# Tuning a minibinder against a RelE family toxin

Target sequence: MKATGQYVRSLKRLKKKHYPVELIEDCLRAILNKDHDTLIKIHDHPLVGQWRGYREFHPARIGKASSQLDKWVVVYQIDSDELVLILIETGNHNVLK

Starting binder sequence: DNEDDDEVLILLLRILIDFVTFALNRYEKGEISKRKVIKDLRNAKREVRKLRKEVSKENKELFDMVIREIEEKIEEVESQ

Predicted structure:
């Protein structure tokens, strides 16, 4: 398992904003153990287009999710059997307007 | 501030411990080779060392304990 500098910086930023970052551990355990019920719940899925080869999930969905946290995603990939944590995004396309 | 940063680094340490535990369990079940599990453990140790450099002085001992445990597991596997 490997975490990029971008992933670590994003995680620190979200922790300071009081995001429940500890939920990521439960999600990653589900990925490692292939817990399909949990993977469906957090919407673990492949990305497309320019993000082809990456996957994302929604950590807040593992518990009682708030709609405000539903835009919180973790982007990762499996590179040669290694789990690589790429970044954490709270992308709200409405904020860009 | 630094306390929140340390909490994040400790969370990543817990995730690395989970990964090491998962790799060792797969090796014990015969699902991955001796060479593969040693590679996975060495990579995890490298990642713990990176996090250790960032954590505050009062928490470095926790990371050192995990590094020593990973080293002990590598030696155990190598002796098999």

The target is a RelE family toxin from a Lactobacillaceae toxin-antitoxin system. The 80-residue minibinder lays its first helix across a hydrophobic patch that includes target M1, Y7, L11, L28 and L32, bordered by charged K12, K15, K16, E25 and R29. Its second helix reaches target K2 and K12.

All structures and outcomes here are computed, not measured. Each trial makes substitutions in the parent, the best binder so far, and is compared with it.

## Trial 1: D5S and L16M

Against the target, D5S with L16M makes for a worse predicted binder. Binder D5 lies against target K12 and forms a salt bridge with K16; serine only grazes K12. Methionine meets target M1 as leucine does, so the lost charge pair is the likelier cause.

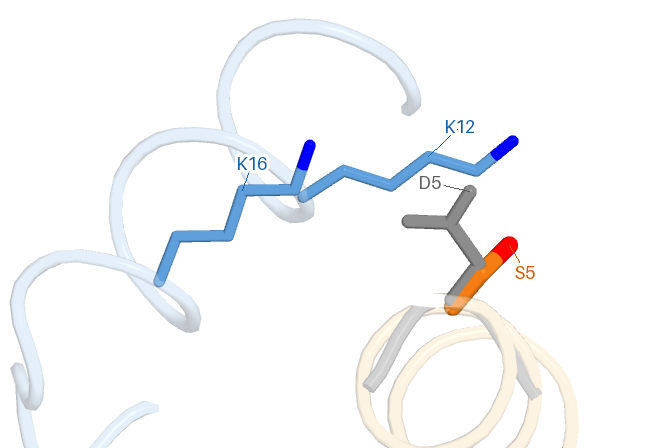
D5S near target K12 and K16, with the old side chain gray, the new one orange and target residues blue. Each close-up shows one of several predicted models, with close polar atoms joined by dashes; only those that persist from model to model count as bonds in the text.

## Trial 2: F19A and E54D

The binder bearing F19A and E54D is predicted to stick less well than the parent. Alanine gives up the ring's packing on target M1. In helix 2, aspartate keeps the charge but seems too short to bridge to target K12.

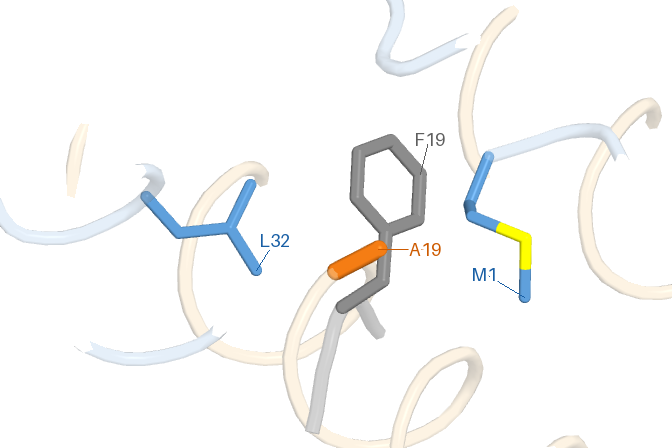
F19A with target M1 and L32.

## Trial 3: D5N and K36Q

The computed effect of D5N with K36Q is strongly unfavorable. Asparagine resembles aspartate in shape but is neutral, and the bridge to target K16 disappears. Glutamine loses only a faint contact with target D81, so the contacts hardly explain a drop this large.

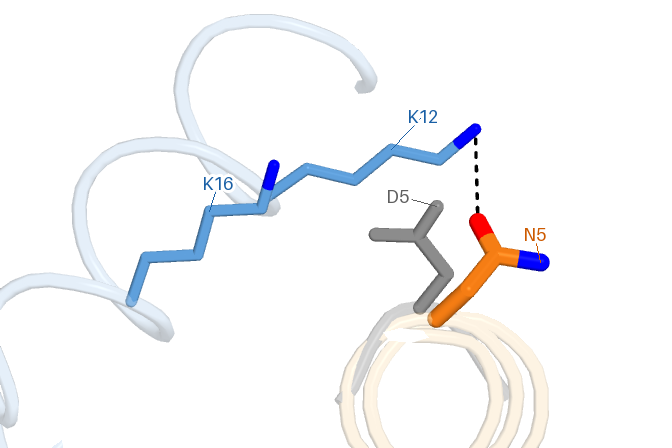
D5N with target K12 and K16.

## Trial 4: E7V and R14Y

For E7V with R14Y, predicted affinity is lower than the parent's. Valine still rests on target K15 but cannot pair with its charge, and tyrosine forfeits the salt bridge to target E25. Either loss could matter.

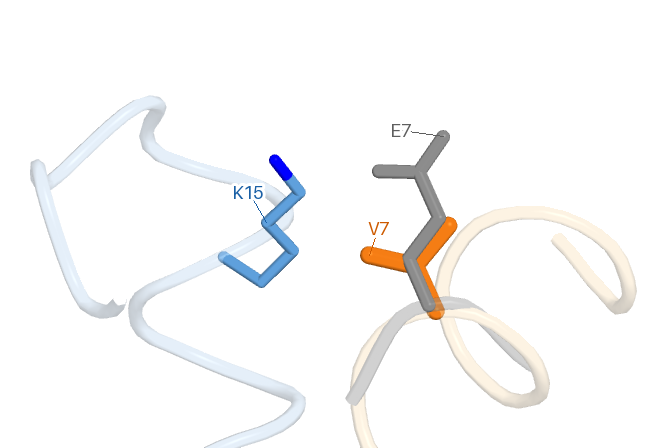
E7V with target K15.

## Trial 5: L12W and F22Y

L12W with F22Y makes for a far worse modelled binder. Leucine sits among target Y7, V8 and L11; tryptophan keeps Y7 but shifts toward M1, K2, A3 and L85. Tyrosine adds a hydrogen bond to the backbone of target L32. Binder L16 and D18 both lose packing, suggesting that the extra bulk unseats the helix.

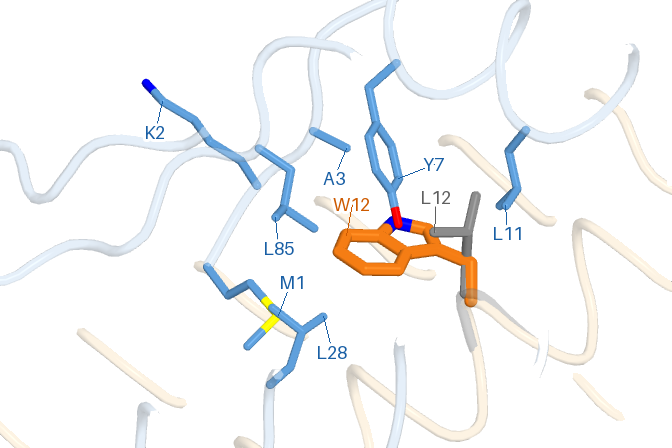
L12W among target M1, K2, A3, Y7, L11, L28 and L85.

## Trial 6: E7Q and D18K

With E7Q and D18K, the binder is expected to hold far less well. Glutamine drops the bridge to target K15. Binder D18 pairs with target R29 while lying near like-charged E25; lysine reverses this, pairing with E25 and facing R29. The swap thus leaves a repulsion in place, and binder L11 and L12 also lose some packing.

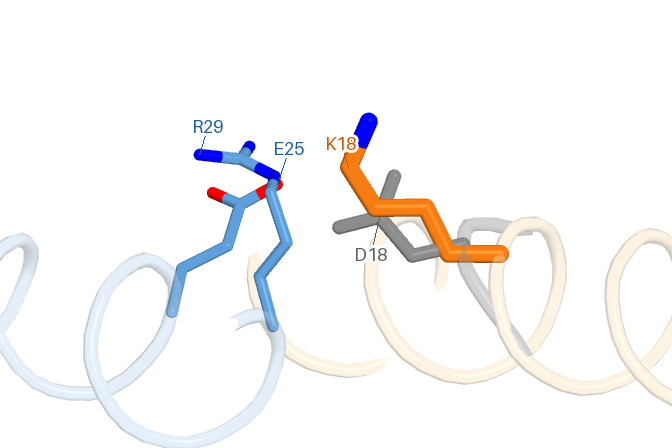
D18K with target E25 and R29.

## Trial 7: L11V and R14M

The predicted effect of L11V with R14M is strongly unfavorable. Binder L11 leans on target V21 and E22, whereas the shorter valine just brushes V21. Methionine is long but uncharged, so the bridge to target E25 goes too.

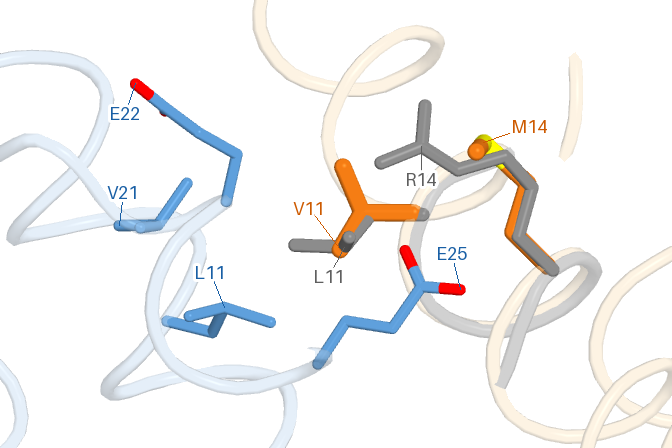
L11V and R14M with target L11, V21, E22 and E25.

## Trial 8: D5Y and F19I

For D5Y with F19I, computed affinity is much lower. Tyrosine keeps contact with target K12 but loses the bridge to K16, and binder E54 lets go of K12. Isoleucine touches target M1 and L32, which apparently does not compensate.

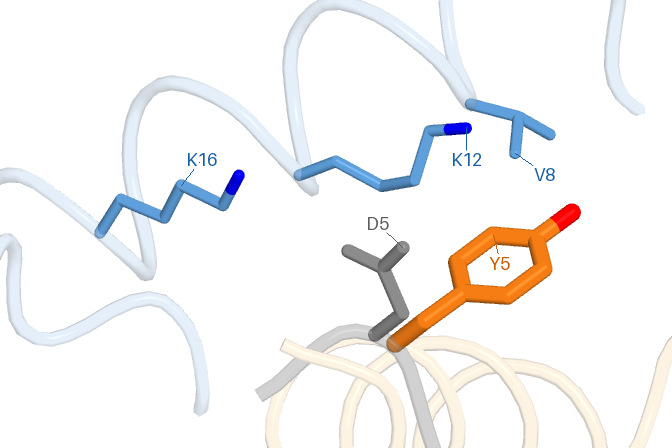
D5Y with target V8, K12 and K16.

## Trial 9: D5E and F19L

D5E with F19L makes for a worse predicted binder. Glutamate preserves the charge and the contact with target K12, yet misses the bridge to K16, suggesting that length matters too. Leucine reaches target M1 and L32 but lacks phenylalanine's flat ring.

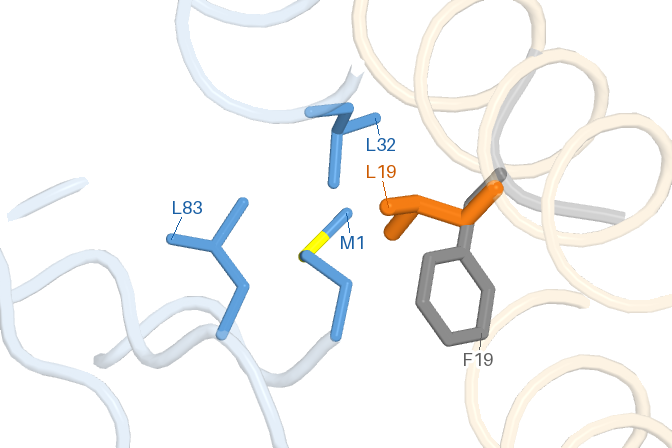
F19L with target M1, L32 and L83.

## Trial 10: E7T and N43F

The binder bearing E7T and N43F is predicted to stick less well. In helix 2, phenylalanine exchanges a glancing contact with target E82 for packing on K2 and V84. Threonine stays against target K15 without the salt bridge, a loss that may outweigh the new packing.

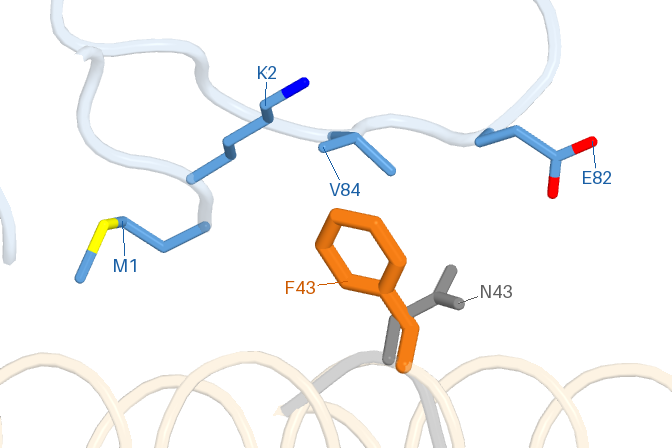
N43F with target M1, K2, E82 and V84.

## Trial 11: F19R and E54L

The modelled effect of F19R with E54L is strongly unfavorable. Arginine retains target M1 and hydrogen-bonds to the backbone of D81, but brings charge to a greasy patch. Leucine abandons target K12, and binder D5 loses its bridge to target K16.

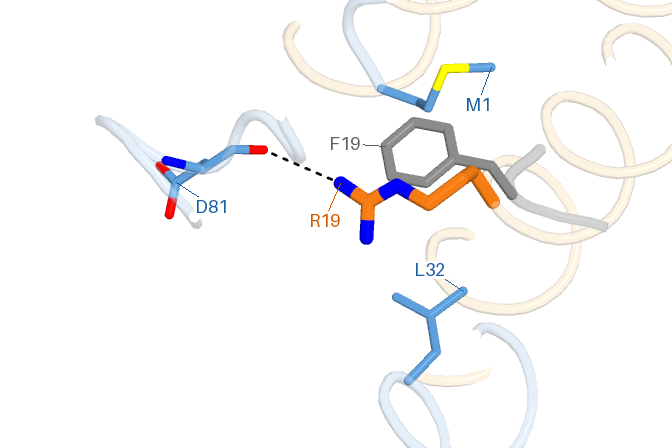
F19R with target M1, L32 and D81.

## Trial 12: F22W and K39R

For F22W with K39R, predicted affinity is higher, and this variant becomes the parent. Tryptophan keeps phenylalanine's packing on target L32 and adds a hydrogen bond to its backbone, as an indole NH can. Position 39 makes no lasting target contact before or after, so F22W is the likelier contributor. Tyrosine bonds to the same backbone in trial 5, where L12W may mask a benefit.

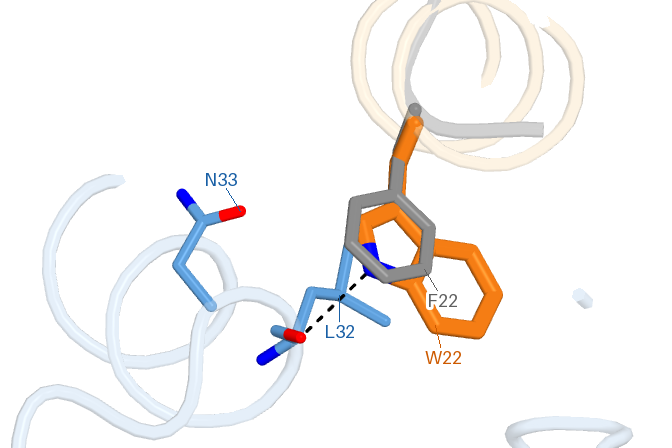
F22W with target L32 and N33.

## Trial 13: R14K and F19K

R14K with F19K makes for a far worse predicted binder. Lysine at 14 is still positive but scarcely reaches target E25, suggesting that the bridge needs arginine's longer, forked side chain. Lysine at 19 keeps touching target M1 but puts charge beside it, and binder L12 slips off target Y7.

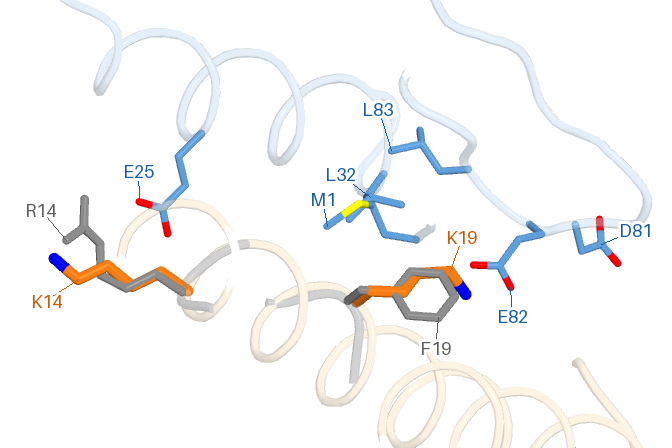
F19K and R14K with target M1, E25, L32, D81, E82 and L83.

## Trial 14: D1S and L16A

The binder bearing D1S and L16A is expected to stick better, and both substitutions carry forward. In this parent, terminal D1 only skims target K16, as does serine. Alanine still contacts target M1.

The gains lie elsewhere: binder F19 meets target L83, binder R26 bridges to target D81, and binder K36 hydrogen-bonds to the backbone of target S80. A smaller residue at 16 may let the helices settle closer.

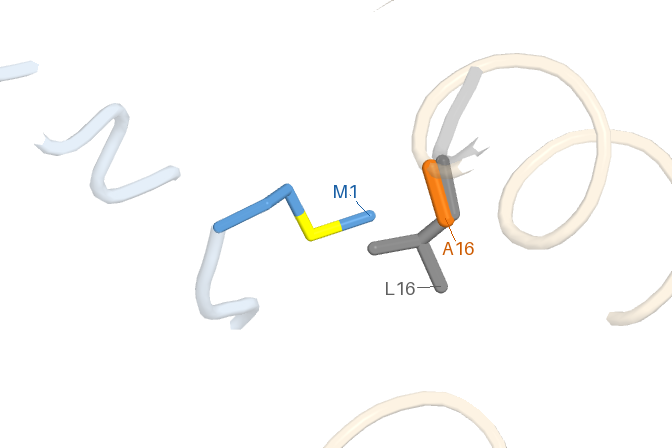
L16A with target M1.

## Trial 15: A16L and R26D

The computed effect of A16L with R26D is strongly unfavorable, so the parent stays. Aspartate cannot pair with acidic target D81, and that contact vanishes. Restored leucine still touches target M1, but binder F19 leaves target L83 and binder D18 loses packing on target E25 and R29. Crowding at 16 fits this result, though the charge reversal could also explain it.

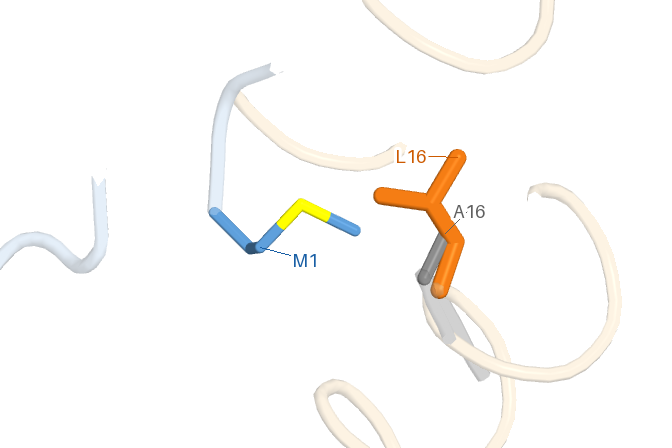
A16L with target M1.

## Trial 16: V8A and E47L

For V8A with E47L, predicted affinity is higher, and both are kept. Alanine retains target L11 and K12 while releasing K15. In helix 2, leucine keeps contact with target M1 and K2 and trades glutamate's hydrogen bond to the A3 backbone for packing on A3. Binder L51 now reaches target V8, and binder K36 rests on target S80. A snugger, more hydrophobic fit is plausible, but neither substitution is tested alone.

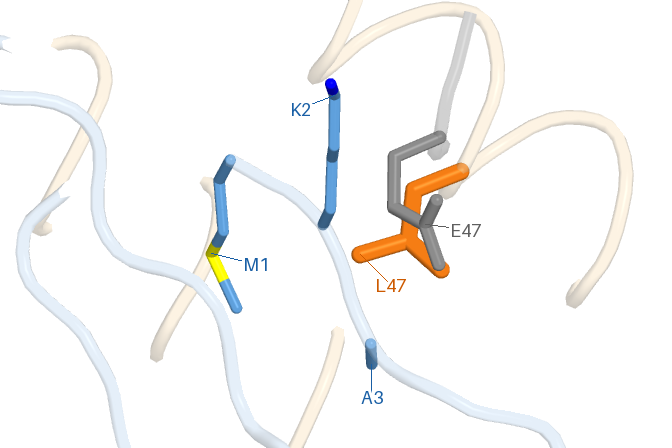
E47L with target M1, K2 and A3.

## The resulting design

The best design carries D1S, V8A, L16A, F22W, K39R and E47L. It is predicted to bind far better than the starting binder, with a confidently modelled interface.

Final binder sequence: SNEDDDEALILLLRIAIDFVTWALNRYEKGEISKRKVIRDLRNAKRLVRKLRKEVSKENKELFDMVIREIEEKIEEVESQ

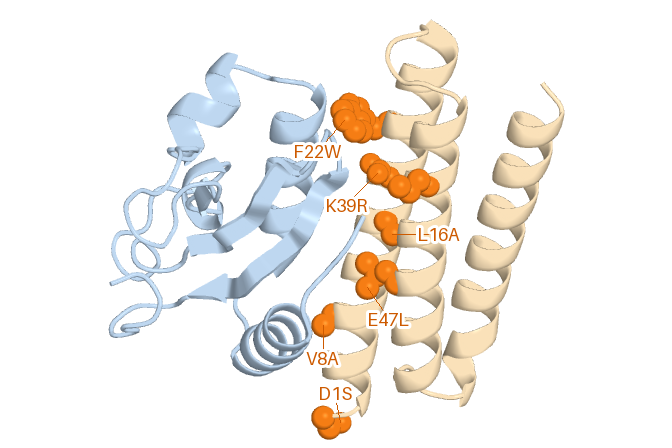
The final complex, with the target pale blue, the binder pale orange and side chains that differ from the start as orange spheres.

## What this target wants

Because substitutions come in pairs, preferences at single positions are inferences. The predictions favor a hydrophobic stripe on binder helix 1: L11 on target V21, L12 on target Y7, I15 on target M1 and L28, and F19 on target M1 and L83. Small alanines at binder 8 and 16 suit this fit. So do tryptophan at 22, which packs and hydrogen-bonds at target L32, and leucine at 47, against target M1 to A3.

Around that stripe, they favor opposite charges with the proper reach. Binder D5, E7, D18 and E54 pair with target K16, K15, R29 and K12, respectively, while binder R14 and R26 pair with target E25 and D81.

They disfavor neutralizing or reversing those charges, and even swaps that keep the charge but alter the length. Also avoid shortening binder L11, enlarging binder L12, or giving binder position 19 a small, aliphatic or charged side chain.